Scientist: The target is a META domain-containing protein from Corynebacterium: MSIRALTAGALVVSALLLQGCSSAVSPVDTWGDDGPGRPQLTLSGDGRVSGTDGCNRLMGSWEEIDGTIELSEFASTLMACEGVDTWLSGARSLEIDGDTMHVFDGGGQELGTLGRS

The starting design is an 80-residue minibinder: SKLEREIVKIIESIQKSEKGPGAPPLMSEKDQIKLFKLLKDDPELVKEVVAKGLSSDEIFDLLVENNPAVRKFFVELNNQ

How does it sit?

Colleague: The structures, and every gain, loss or tie, are computed rather than measured. On the binder's fourth helix, F60 rests against target R57, M59 and A75 through T77. Binder V64 also meets target M59, while D61 and E65 form salt bridges with target R57 and R48. The binder's fifth helix, including F74 and N78, follows the target loop from E73 to L78. Binder loop residues A23 and L26 reach target A80 and L78, respectively.

Scientist: In the first trial, does F60→V make this a better binder?

Colleague: No, it is predicted to be far worse, with no reliable placement on the target. Valine is hydrophobic but probably too short to span the surface from target R57 to T77 as the ring does.

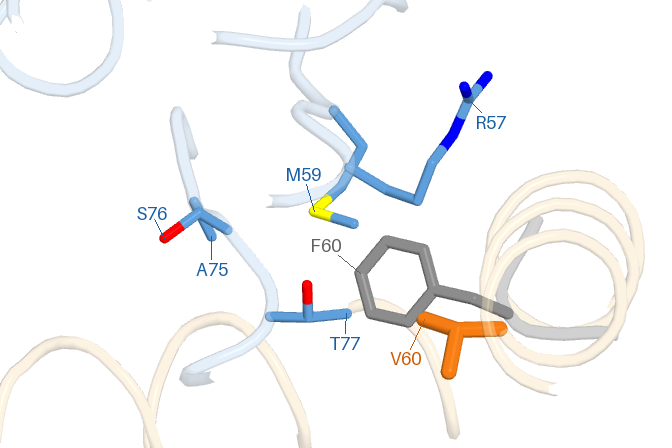
F60→V beside target R57, M59 and A75 through T77, with the old side chain gray, the new one orange and target residues blue. Here and below, any dashes link polar atoms that lie close in one sampled model; the text goes by what most predictions agree on, which may be fewer bonds.

Scientist: Does F60→Q improve binding, or is it a liability?

Colleague: It's a large predicted liability, leaving the binding mode uncertain. Glutamine has more reach, but its polar amide is probably a poor replacement for a flat, nonpolar face against target M59 and A75.

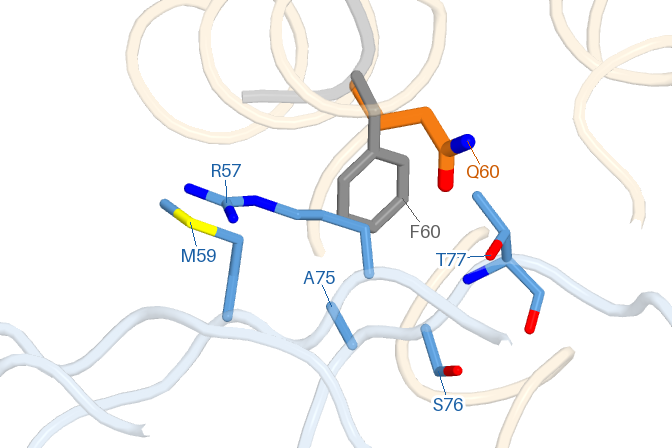
F60→Q overlaid on the earlier pose, beside target R57, M59 and A75 through T77.

Scientist: F74→E: keep or toss, binding-wise?

Colleague: Toss; modelled binding worsens sharply, and no dependable pose emerges. Binder F74 lies against target A75, whose methyl group offers a carboxylate nothing to pair with. The ring may also support the binder's own fold.

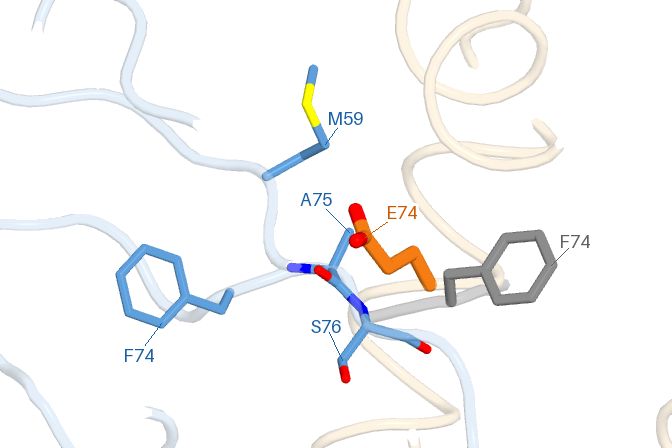
F74→E overlaid on the earlier pose, near target M59, F74, A75 and S76.

Scientist: Which direction does the affinity move with K19→Y + K52→L + L62→Y?

Colleague: Downward, in the prediction. Binder K19 only grazes the target around P36 and G54, whereas the tyrosine lies against target A80 and E82. Positions 52 and 62 stay off the interface. The added contact doesn't explain the decline, and no substitution can be singled out.

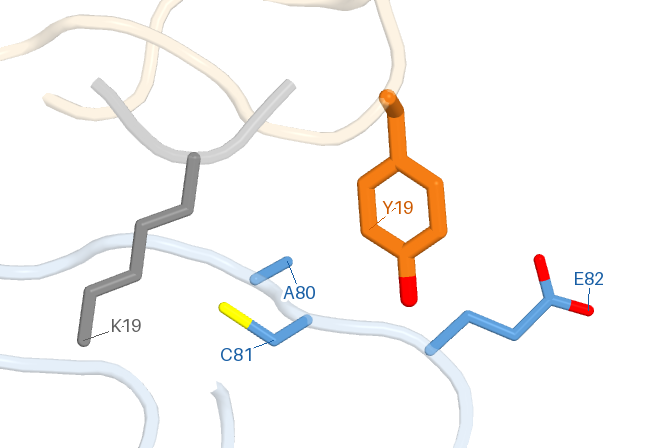
K19→Y near target A80, C81 and E82, with the old binder overlaid on the new pose.

Scientist: Does F60→K make a better binder?

Colleague: No, the prediction is much worse, without a trustworthy pose. Lysine removes the ring and would bring positive charge near target R57, both plausible costs.

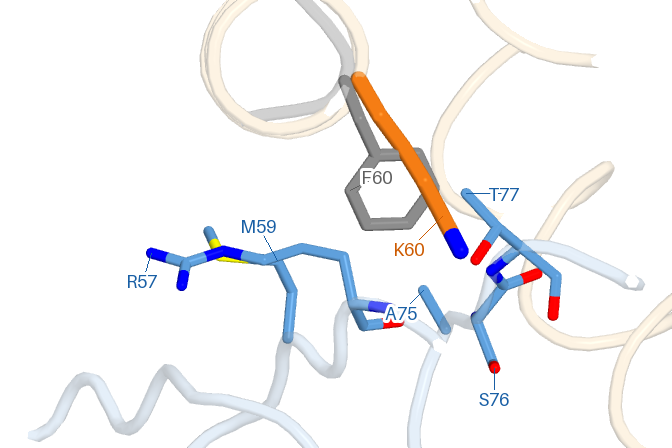
F60→K overlaid on the earlier pose, beside target R57, M59 and A75 through T77.

Scientist: Does K19→P + V50→K + L62→K help binding, or is it a liability?

Colleague: Neither; it's predicted to be about neutral. Proline gives up the lysine's faint contacts, and binder positions 50 and 62 have no lasting contact before or after, so little seems at stake. The starting design remains the best design so far.

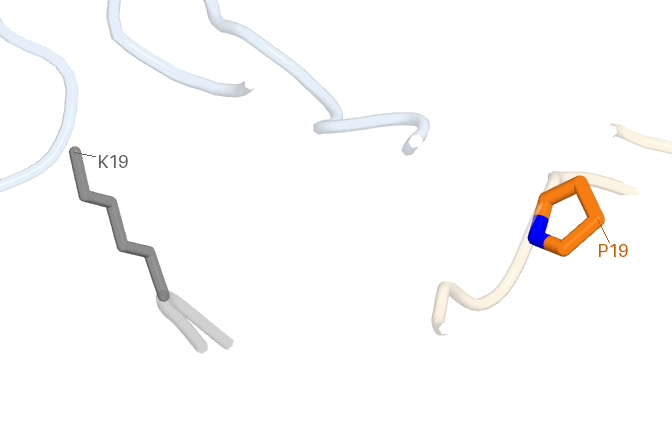
K19→P, with the old binder overlaid on the new pose and no target residue close enough to draw.

Scientist: For binding, do we keep or toss F60→Y?

Colleague: Toss; predicted binding falls steeply, and the pose becomes uncertain. Tyrosine keeps the ring and adds only a hydroxyl, which suggests that the site along target A75 through T77 lacks room or a partner for that group.

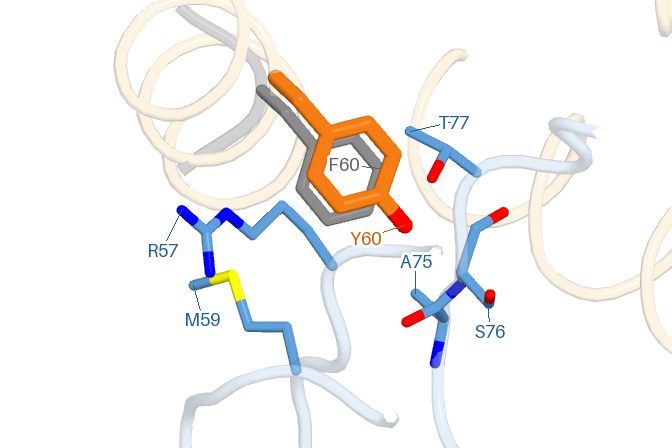
F60→Y beside target R57, M59 and A75 through T77.

Scientist: Which way does affinity go with L26→R + D57→E + N78→M?

Colleague: Far downward, as computed, with no convincing pose. Originally binder L26 touches target L78, D57 touches target R57, and N78 hydrogen-bonds to the backbone of target F74. Methionine's side chain cannot donate such a bond, but any of the substitutions could be responsible.

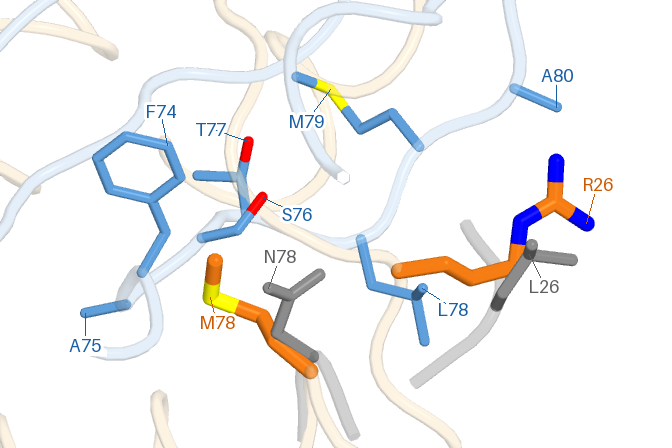
N78→M and L26→R overlaid on the earlier pose, beside target F74 through A80.

Scientist: Does S17→N + L26→K + E44→D make a better binder?

Colleague: Yes, a far better one in the prediction, and it becomes the best design so far. Binder K26 lies along target L78, M79 and A80, where leucine reached only L78; lysine's long hydrocarbon stem may suit that nonpolar stretch. Binder N17 brushes target C81 as well as the M79 that serine grazed, and position 44 stays off the interface. Elsewhere, binder D57 gains a salt bridge with target R57, and target E73 trades a hydrogen bond with binder N79 for contact with V75. The credit belongs to the set.

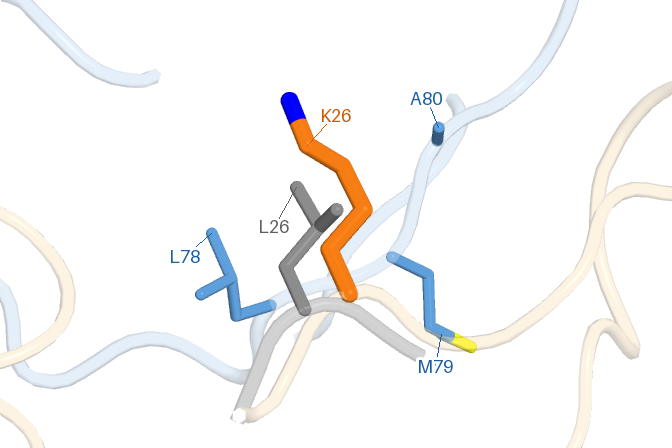
L26→K beside target L78, M79 and A80.

Scientist: On that new background, does R71→Q improve binding, or is it a liability?

Colleague: It's a major predicted liability. Either residue merely skims target A75, yet the binder loses the D57 salt bridge, V75's contact with target E73, and a backbone hydrogen bond from its F74 to target S76. The arginine may help position the binder indirectly.

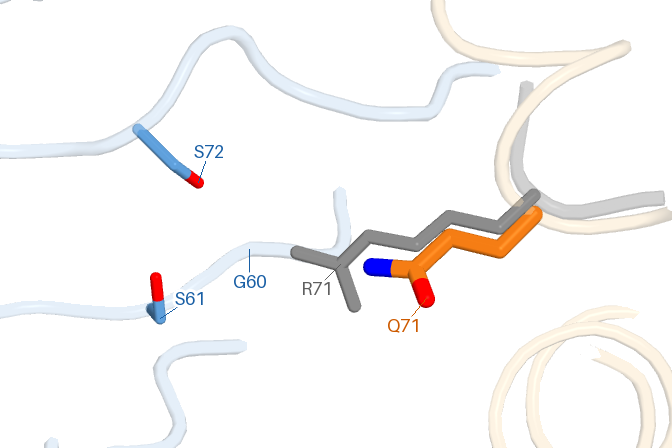
R71→Q near target G60, S61 and S72.

Scientist: K19→Y alone: keep or toss?

Colleague: Toss; expected binding worsens. The lysine has no persistent contact here, while tyrosine reaches target C81, and binder N79 regains its hydrogen bond to target E73. Those gains leave the decline unexplained.

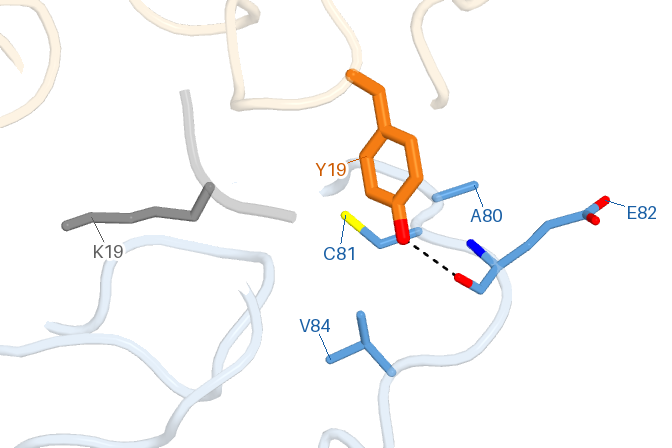
K19→Y near target A80, C81, E82 and V84, with the old binder overlaid on the new pose.

Scientist: Where does affinity move with N17→D?

Colleague: Downward, by the prediction. Asparagine's light contacts with target M79 and C81 disappear, as does binder D57's salt bridge. Aspartate is similar in size, so its charge or its lack of a side-chain hydrogen-bond donor may be the cost.

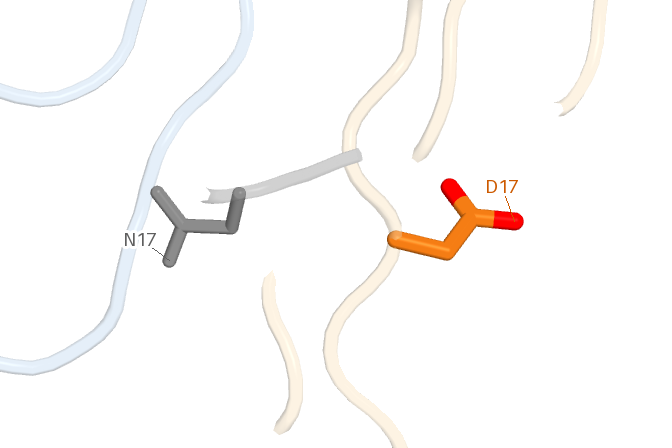
N17→D, with the old binder overlaid on the new pose and no target residue close enough to draw.

Scientist: Does G20→I make a better binder?

Colleague: Yes, it is predicted to, and it becomes the best design so far. Glycine makes no sustained contact, whereas isoleucine settles against target P36 and C81, good partners for a hydrophobic side chain. Neighbouring binder K19 now touches P36 too and forms a salt bridge with target D34, suggesting a better-seated loop.

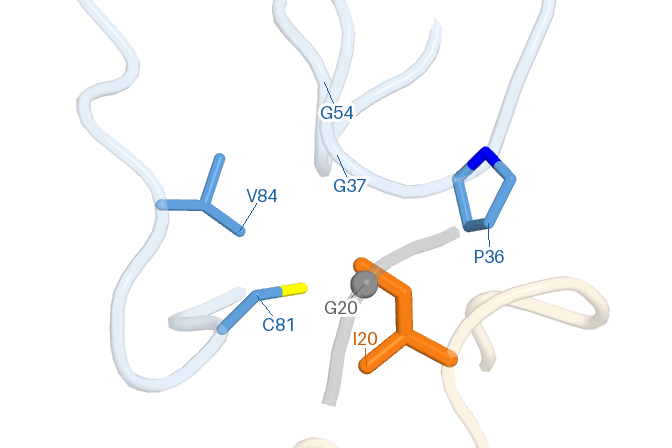
G20→I near target P36, G37, G54, C81 and V84.

Scientist: Is F60→D an improvement or a liability?

Colleague: A severe liability in the prediction, with no credible pose. Aspartate could in principle pair with target R57, but that probably cannot replace the ring's coverage of target M59 and A75 through T77.

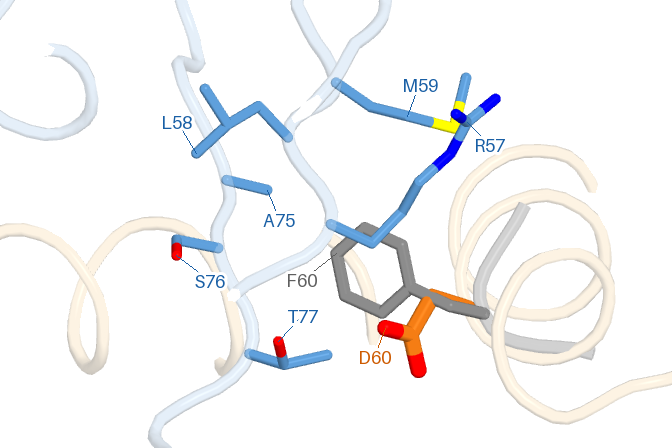
F60→D overlaid on the earlier pose, beside target R57 through M59 and A75 through T77.

Scientist: Q15→R: keep or toss?

Colleague: Toss; computed binding is far worse. Both residues only graze target M79, but binder N17 loses a hydrogen bond to the backbone of target C55, and K19 loses its hold on target D34 and P36. The larger, charged side chain may displace the adjoining binder loop.

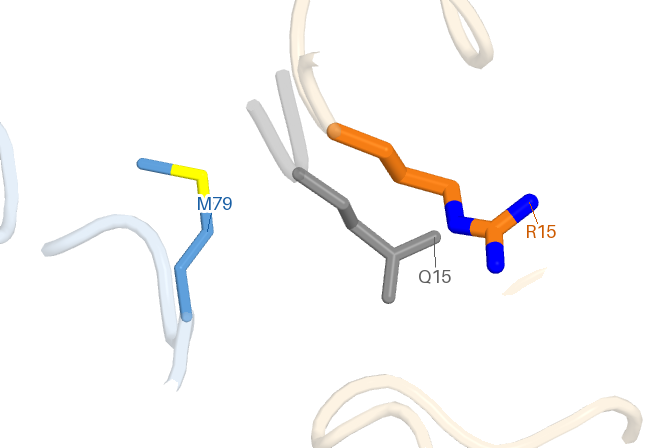
Q15→R beside target M79.

Scientist: Which direction does affinity move with P24→I?

Colleague: Upward, in the prediction, so it is carried forward. Proline has only marginal contact with target A80, while isoleucine forms a backbone-to-backbone hydrogen bond with it. Proline lacks a backbone NH, so the gain may owe more to the main chain than to the new side chain.

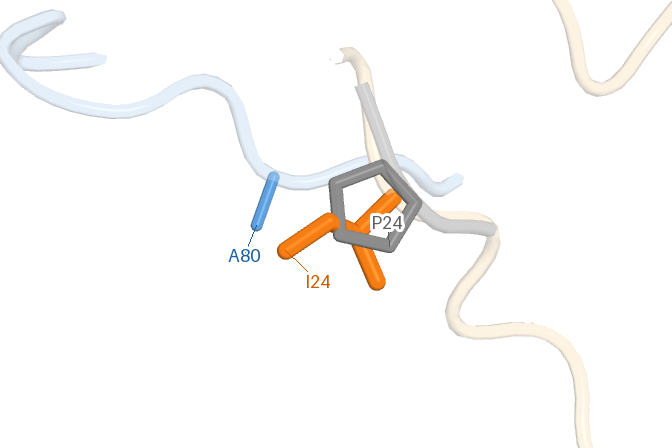
P24→I beside target A80.

Scientist: Which design is best overall?

Colleague: The one carrying S17→N + G20→I + P24→I + L26→K + E44→D, predicted to bind far better than the start and with a confidently modelled interface: SKLEREIVKIIESIQKNEKIPGAIPKMSEKDQIKLFKLLKDDPDLVKEVVAKGLSSDEIFDLLVENNPAVRKFFVELNNQ

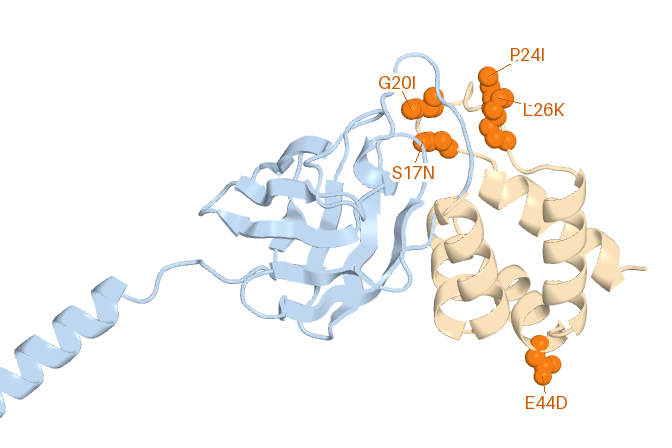
The final complex, with the target pale blue, the binder pale orange and side chains that differ from the start as orange spheres.

Scientist: So what does this target want from a binder?

Colleague: The predictions favor phenylalanine at binder position 60, against target R57, M59 and A75 through T77; smaller, polar and charged replacements all fare far worse, as does tyrosine. They also favor keeping binder F74 beside target A75. Around this core, acidic binder D61 and E65 pair with target R57 and R48, and N78 hydrogen-bonds to the target backbone, though none is tested alone.

In the binder loop, they favor a neutral amide at 17, hydrophobic isoleucine at 20 against target P36 and C81, and isoleucine over proline at 24, where the backbone bonds to target A80. Lysine at 26 covers target L78 through A80, though its benefit is never isolated. Avoid aspartate at 17, tyrosine at 19, arginine at 15 and glutamine at 71: even positions with little direct contact can matter to predicted binding.